# Nanobody variants against a bacterial cupin type-2 domain-containing protein

The nanobody covered a patch of strands and loops on its target, a bacterial cupin type-2 domain-containing protein. The patch combined exposed hydrophobic side chains with a highly charged stretch near the end of the chain. Nothing was tested at the bench, so every structure and every effect on binding is a computed prediction.

Target sequence: MNKYLKNSQTFESSCIPKTVNASIAVLSPKKDKDFIVRKVTLAIDGSMPNHINEIQHQQYVLKGEAKVIVGDEEYHAKAGDFIYIPAGVAHKYDACYGSEYEFLCMITTKEDKISML

Starting nanobody: QVQLVETGGGLVQPGGSLRLSCTASGFFSLNAIENWVRQAPGKGLEWLSSIDTLYGDTTYADSVKGRFTISRDNAKNTLYLQMNSLQPDDTAVYFCARPRDYSDPRELAYWGQGTQVTVSS

Backbone model:
């Protein structure tokens, strides 16, 4: 049993409401956290519709490719890219390039209220 | 237009059951801490139960443990409190509530309007 090192694939995933084939796994431990790290996965052709988060998100793409819109800007995101989503800025994702799209999502400990547009 | 709305209160006989619902409208969260709190006539607020949506953990006040069950339905964005074996001293206005910040979960900042539960013959 690994006390400090765990493979992210061993974490339990759950579906993200109001999305197409998007899931999330919480990687952060219950104790001693000042931030929350989550792994988000969109299956091939999965999507997250246009939405707003009440708090900022910082993201690092682990694998795959997606069309990502942040505000008025459209990007072709790929593994190794870093994405900053300011609080209140609308954004959406579409895994439309023939692969999964997977990223780390880092937020603070504040409740992140999500509104679909 | 962010609101919490409780429903499901009413009049019930001793020994009966009710299920309260709390629906968040206009938003959802993946890292909320959701709470049930009640206020009996002439008394202060009494915390009853919490569920942590991030980790799925539930906790209960001793006064309701074994009789009340907190749960949620993520698809409906709805928090529930199943109340069994109700007694007259469970009569109260019941609220759902959330803290502003997970790091300070005891400071409840967002409240619904409450729903009345009355247990009497």

Residues are numbered sequentially along each chain, without an antibody numbering scheme. At the start, the binder's CDR1 loop lay along target residues 110 to 116, and CDR2 covered target Val26, Pro29, Lys30 and Ile36. CDR3 met target Lys33 and the loop from Thr109 to Lys113. Each round was built on the best design so far and compared with it.

## Round 1: Asp101 to Asn and Ser103 to Thr

These two CDR3 swaps left the score about level, and neither was kept. Binder Asp101 had hydrogen-bonded to target Thr109 and rested against Thr109 and Lys110, whereas Asn only grazed Lys110. At binder position 103, Thr sat more closely against Thr109 than Ser had. The two effects may have cancelled, or both may have been small.

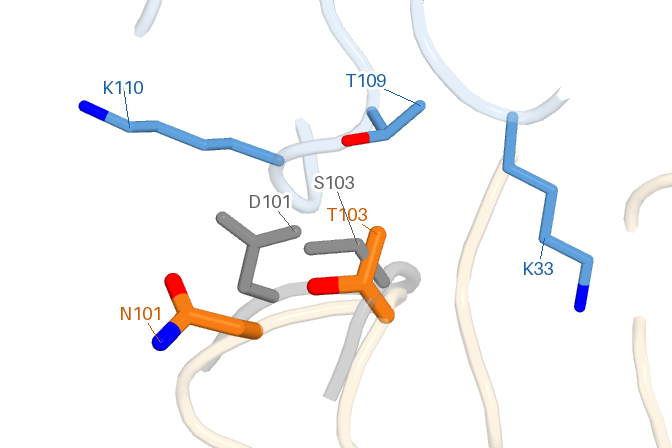
Asp101 to Asn and Ser103 to Thr, with old side chains in gray, new ones in orange, and target Lys33, Thr109 and Lys110 in blue. In every panel, a dashed line is a polar contact in that particular model; the description keeps to bonds found in a majority of the models.

## Round 2: Asp101 to Glu

Swapping binder Asp101 to Glu gave no clear predicted gain or loss. The longer acid gave up the hydrogen bond to target Thr109 and only brushed Thr109 and Lys110. Elsewhere, binder Leu30 picked up contact with target Pro17, and binder Tyr102 with target Ile36, which may have compensated. The starting design stayed in place.

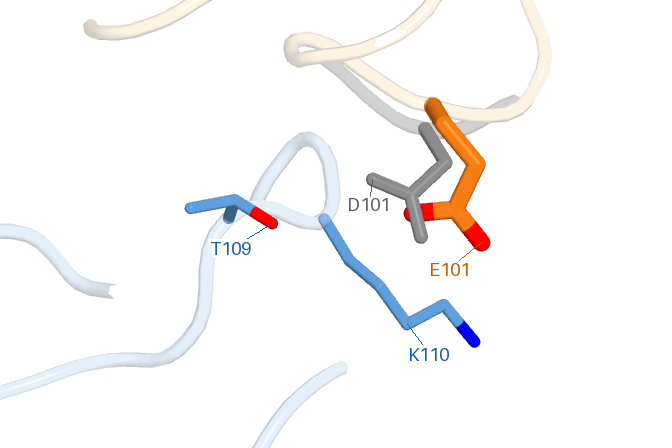
Asp101 to Glu, beside target Thr109 and Lys110.

## Round 3: Ser29 to Asn and Asp101 to Ser

This pair was far inferior by the score. Ser29, in the binder's CDR1, had fitted against target Glu111 and hydrogen-bonded to the backbone of Asp112, while binder Asp101 had engaged target Thr109 and Lys110. The variant could not be placed reliably on the target, so its contacts were unknown, and neither swap could be blamed alone.

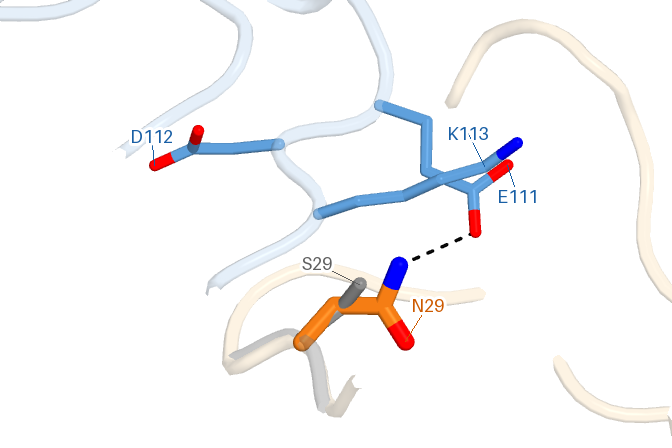
Ser29 to Asn, with target Glu111, Asp112 and Lys113.

## Round 4: Ala32 to Tyr

A large predicted loss followed the swap of binder Ala32 to Tyr. The alanine's methyl group had rested against target Glu111, and with Tyr no dependable binding pose emerged. An aromatic ring probably needed more room than this part of CDR1 had.

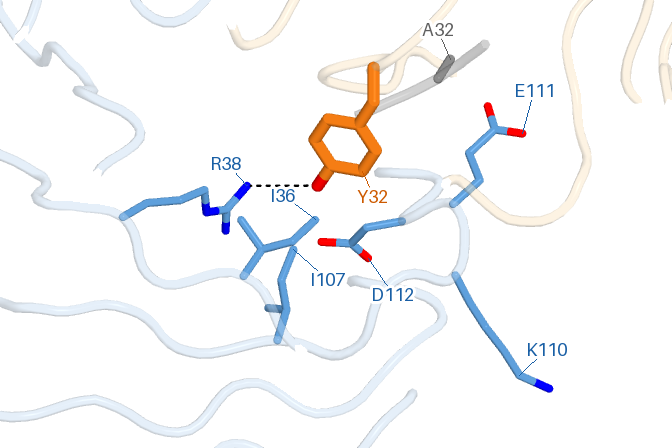
Ala32 to Tyr, among target Ile36, Arg38, Ile107 and Glu111.

## Round 5: Phe28 to Ile and Ala32 to Asn

Together, these CDR1 swaps brought a large predicted loss. Binder Phe28 had contacted target Pro17, Lys18, Ile114 and Met116, and its backbone had paired with that of Ile114. The variant's position on the target was uncertain. Ile may have covered this mostly hydrophobic patch less well than a flat ring, or Asn may have crowded target Glu111 where Ala had fitted.

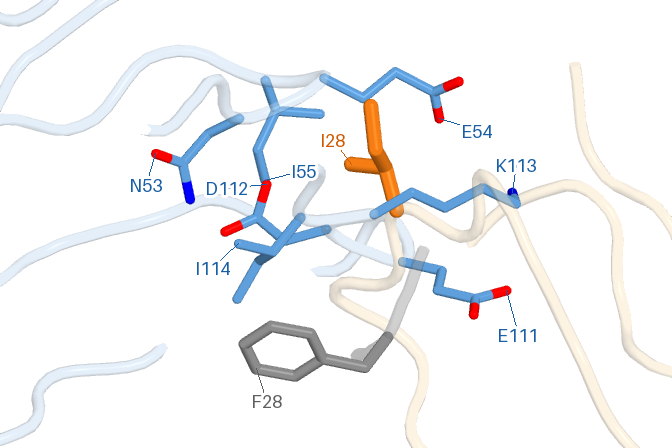
Phe28 to Ile, laid onto the earlier design's pose, with target residues including Glu111, Asp112, Lys113 and Ile114.

## Round 6: Glu107 to Gly

With binder Glu107 swapped to Gly, the design was superior by the score and became the best design so far. Neither residue at this CDR3 position had a lasting contact with the target, so the contacts did not explain the gain. Removing a charge or freeing the backbone might have helped the loop settle. Gly107 was carried forward.

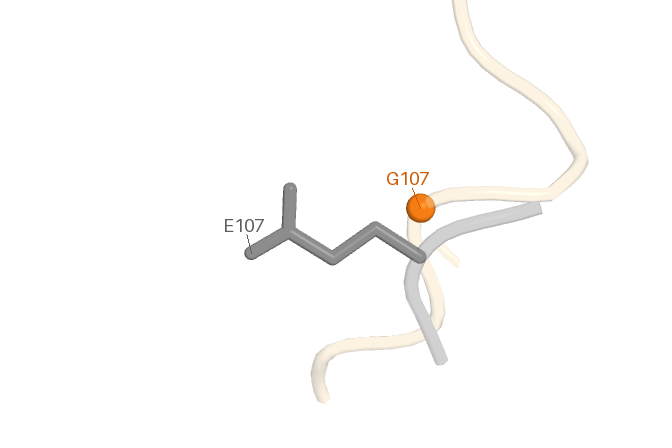
Glu107 to Gly, with no target residue near enough to be drawn.

## Round 7: Ser29 to Arg and Tyr102 to Arg

The design with both arginines proved far inferior by the score. Binder Ser29 had sat against target Glu111 and bonded to the Asp112 backbone. Binder Tyr102 had touched target Lys33, Ile36 and Thr109, sharing a backbone hydrogen bond with Thr109. No trustworthy complex was obtained, and this round could not separate the two swaps.

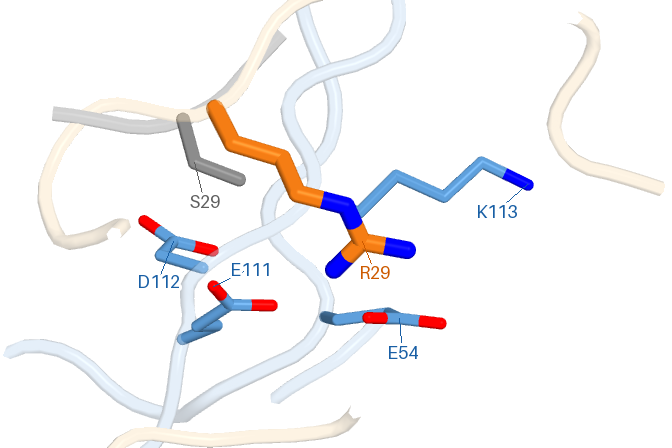
Ser29 to Arg, with target Glu54, Glu111, Asp112 and Lys113.

## Round 8: Tyr102 to Ser

Shortening binder Tyr102 to Ser gave a predicted loss. The contacts with target Lys33, Ile36 and Thr109 gave way to a backbone hydrogen bond to Glu111. Its neighbours changed partners too: binder Asp101 left target Thr109 for the backbone of Glu111, and the backbone of binder Arg100 moved from target Glu111 to Lys113. This suggested that a larger side chain at position 102 helped keep CDR3 aligned with the target loop.

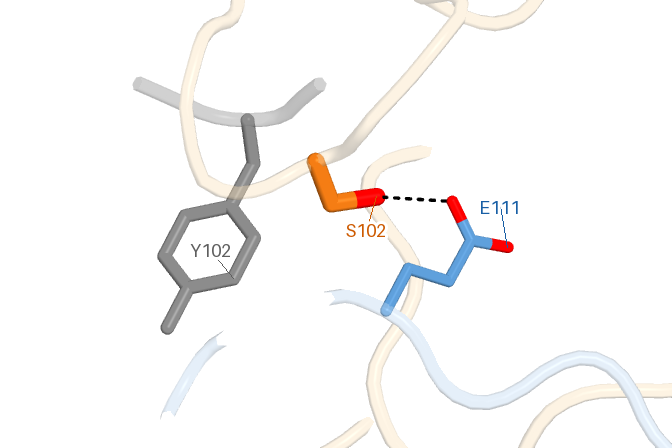
Tyr102 to Ser, with the old binder laid onto the new pose beside target Glu111.

## Round 9: Phe27 to Glu

Binder Phe27 to Glu was far inferior by the score. Glu still lay against target Lys113, as the ring had, and binder Tyr110 gained a hydrogen bond to that lysine, while binder Tyr102 reached target Glu111. However, the backbone of binder Gly26 lost its bond to target Ser115, and target Glu111 lost both its contact with binder Ala32 and its salt bridge with binder Arg98. Although an acid beside a lysine looks attractive, the ring probably did more by holding CDR1 and its surroundings in shape.

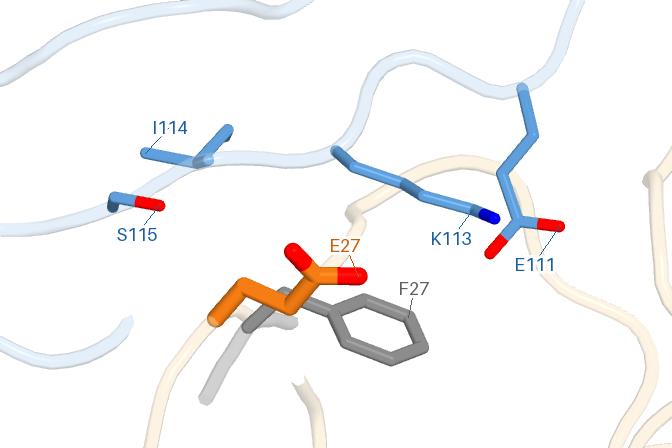
Phe27 to Glu, alongside target Glu111, Lys113, Ile114 and Ser115.

## Round 10: Phe27 to Gln and Ser29 to Asn

The predicted loss from these two amides was large. They replaced the binder's ring against target Lys113 and its small hydroxyl side chain beside target Glu111 and Asp112, and the variant found no convincing pose. Asn29 had now appeared in two heavy losses, though each time with a second swap that could have been responsible.

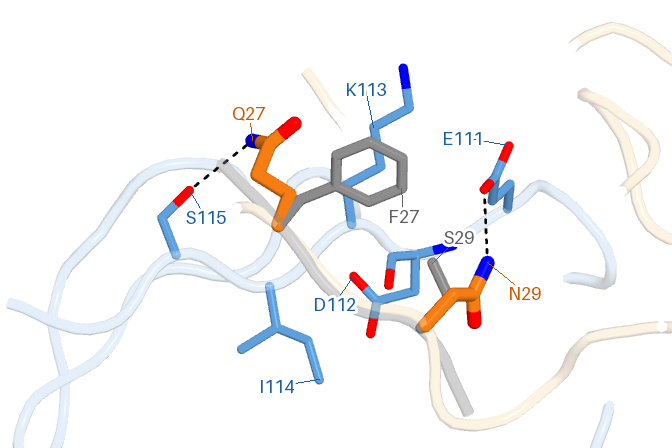
Phe27 to Gln and Ser29 to Asn, along target Glu111 through Ser115.

## Round 11: Asp101 to Leu

Swapping binder Asp101 to Leu produced a large predicted loss. Leu gave up the hydrogen bond and close contact with target Thr109 and scarcely reached Lys110. The backbone bond between binder Arg100 and target Glu111 also disappeared. Because the Asn and Glu variants had lost the Thr109 bond at no clear cost, the likelier problem was a hydrophobic side chain in a polar setting.

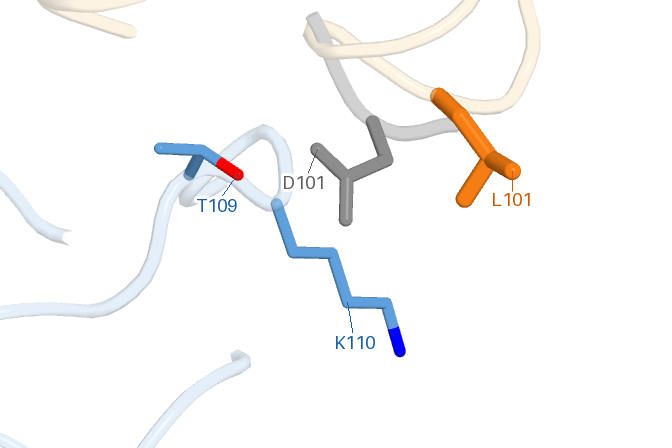
Asp101 to Leu, next to target Thr109 and Lys110.

## Round 12: Leu54 to Asp

By the score, binder Leu54 to Asp was far inferior. This CDR2 leucine had covered target Val26 and Ile36, both hydrophobic strand residues. The Asp variant could not be positioned with confidence. A carboxylate there would presumably have had to shed water without finding a polar partner in either side chain.

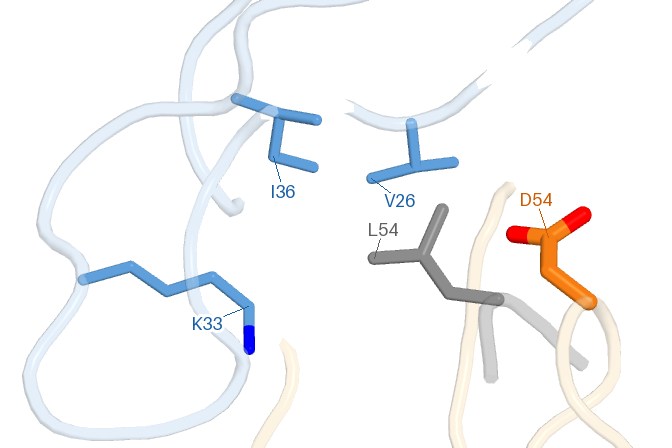
Leu54 to Asp, laid onto the earlier design's pose, with target Val26, Lys33 and Ile36.

## Round 13: Leu30 to Lys

Replacing binder Leu30 with Lys led to a large predicted loss. Leu had nestled against target Pro17 and Ile114, on the same patch as binder Phe28. With Lys, the modelled complex was too uncertain to give contacts. A charged amine was probably a poor match for this nonpolar surface.

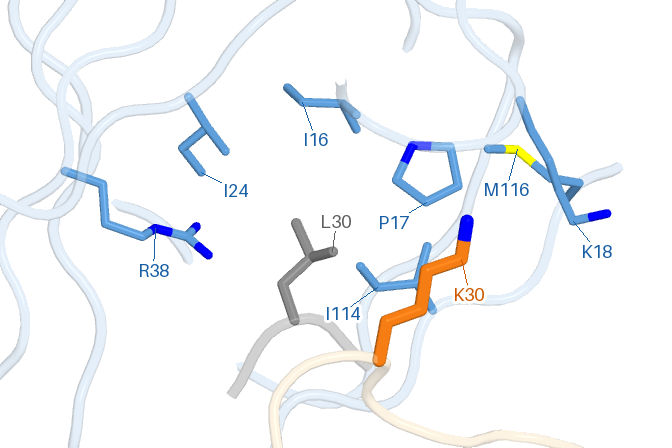
Leu30 to Lys, laid onto the earlier design's pose, with target residues including Pro17, Ile24, Arg38 and Ile114.

## Round 14: Arg100 to Phe and Ser103 to Arg

These CDR3 swaps came out roughly even by the score and were not kept. Binder Phe100 preserved the backbone hydrogen bond to target Glu111 and added contact with Lys110. Binder Arg103 lay against target Thr109 and hydrogen-bonded to it, where Ser had hardly reached. The added contacts thus did not translate into a predicted gain.

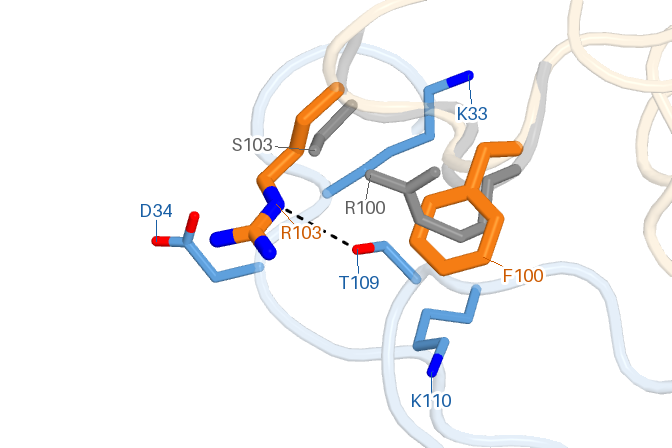
Arg100 to Phe and Ser103 to Arg, with target Lys33, Asp34, Thr109 and Lys110.

## Round 15: Gly26 to Tyr and Ser103 to Arg

This pair gave a predicted gain, and both swaps joined Gly107 in the best design so far. Binder Tyr26 kept the backbone hydrogen bond that Gly had made to target Ser115. Binder Arg103 settled against target Thr109, while binder Tyr102 ceased to pack there. New hydrogen bonds linked binder Gln3 to target Lys113 and binder Tyr110 to target Glu111. These indirect changes may have contributed, but neither swap was tried alone, so the credit belonged to the pair.

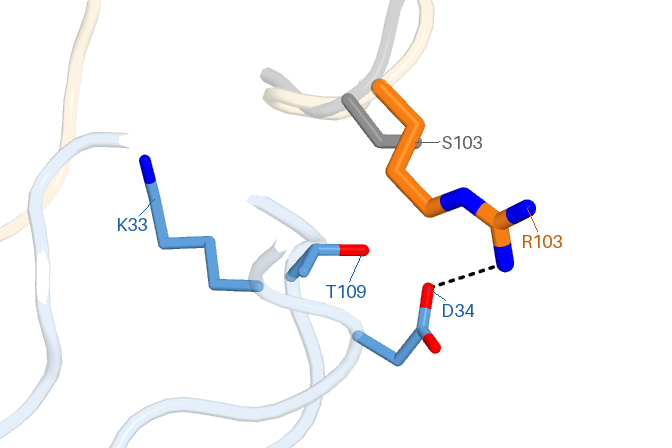
Ser103 to Arg, near target Lys33, Asp34 and Thr109.

## Round 16: Tyr102 to Arg

On its own, binder Tyr102 to Arg was superior by the score and was carried forward. Arg gave up the ring's contact with target Lys33, kept the backbone hydrogen bond with Thr109 and restored packing against that threonine. Unlike Ser, it may have been long enough to keep CDR3 aligned. The result cast suspicion on Arg29 in round 7, although the surrounding design had since changed.

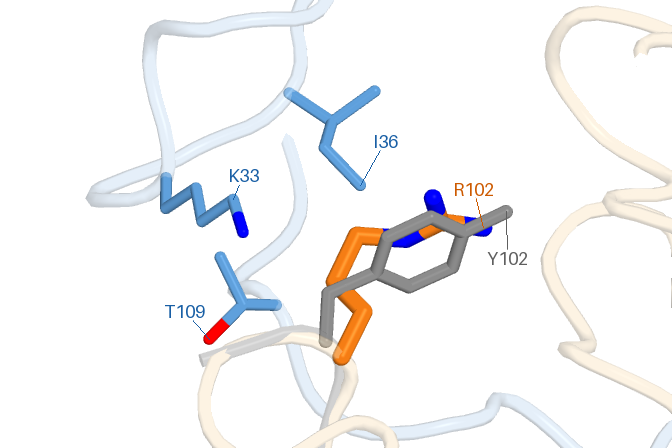
Tyr102 to Arg, with target Lys33, Ile36 and Thr109.

## Round 17: Ser29 to Arg

Binder Ser29 to Arg alone caused a large predicted loss. Ser had fitted against target Glu111 and bonded to the backbone of Asp112, whereas Arg left no reliable pose. Those acidic neighbours might seem to invite a positive charge, but the site apparently lacked room. That reading also fitted the earlier pairs containing Asn29 or Arg29.

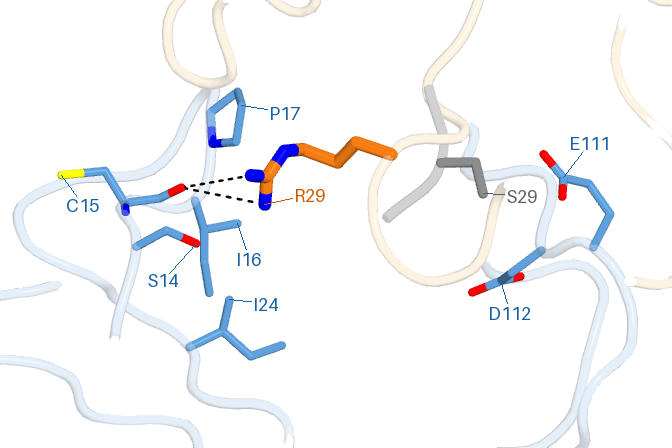
Ser29 to Arg, with target residues including Pro17, Ile24, Glu111 and Asp112.

## The design with Tyr26, Arg102, Arg103 and Gly107

The best design overall came from round 16 and carried Gly26 to Tyr, Tyr102 to Arg, Ser103 to Arg and Glu107 to Gly. It was far superior to the start by the score, and its interface was predicted with confidence.

Final nanobody: QVQLVETGGGLVQPGGSLRLSCTASYFFSLNAIENWVRQAPGKGLEWLSSIDTLYGDTTYADSVKGRFTISRDNAKNTLYLQMNSLQPDDTAVYFCARPRDRRDPRGLAYWGQGTQVTVSS

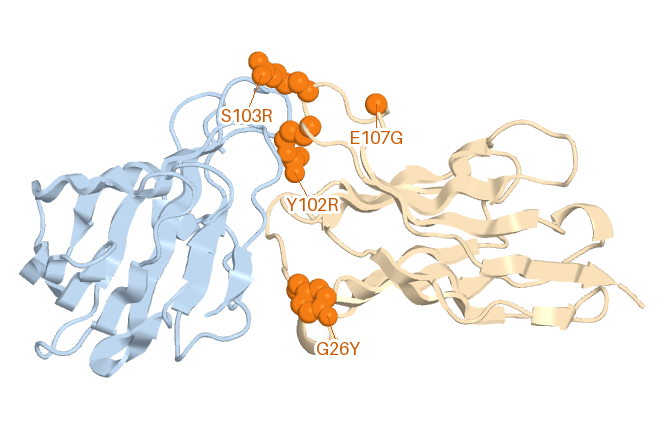
The whole final complex, with the target in pale blue, the binder in pale orange and the side chains that differ from the start as orange spheres.

## What the predictions favored

The predictions favored a closely fitted CDR1 on the binder: Phe27 against target Lys113, hydrophobic Phe28 and Leu30 over target Pro17 and Ile114, and small Ser29 and Ala32 beside target Glu111. The case for Phe28 rested on its contacts and one paired swap. In CDR2, they favored hydrophobic Leu54 over target Val26 and Ile36. Binder Tyr55 and the salt bridges from binder Asp57 to target Lys30 and binder Arg98 to target Glu111 were present at both start and finish, but were never varied.

The binder's CDR3 allowed more change. It did best with a polar residue at 101, long side chains at 102 and 103 against target Thr109, Gly at 107, and intact backbone hydrogen bonds to target Thr109 and Glu111. Arg103 gave a predicted gain only in company with Tyr26. On these predictions, the things to avoid in the binder were charge at 27, 30 or 54, bulk at 29 or 32, a hydrophobic residue at 101 and a short side chain at 102.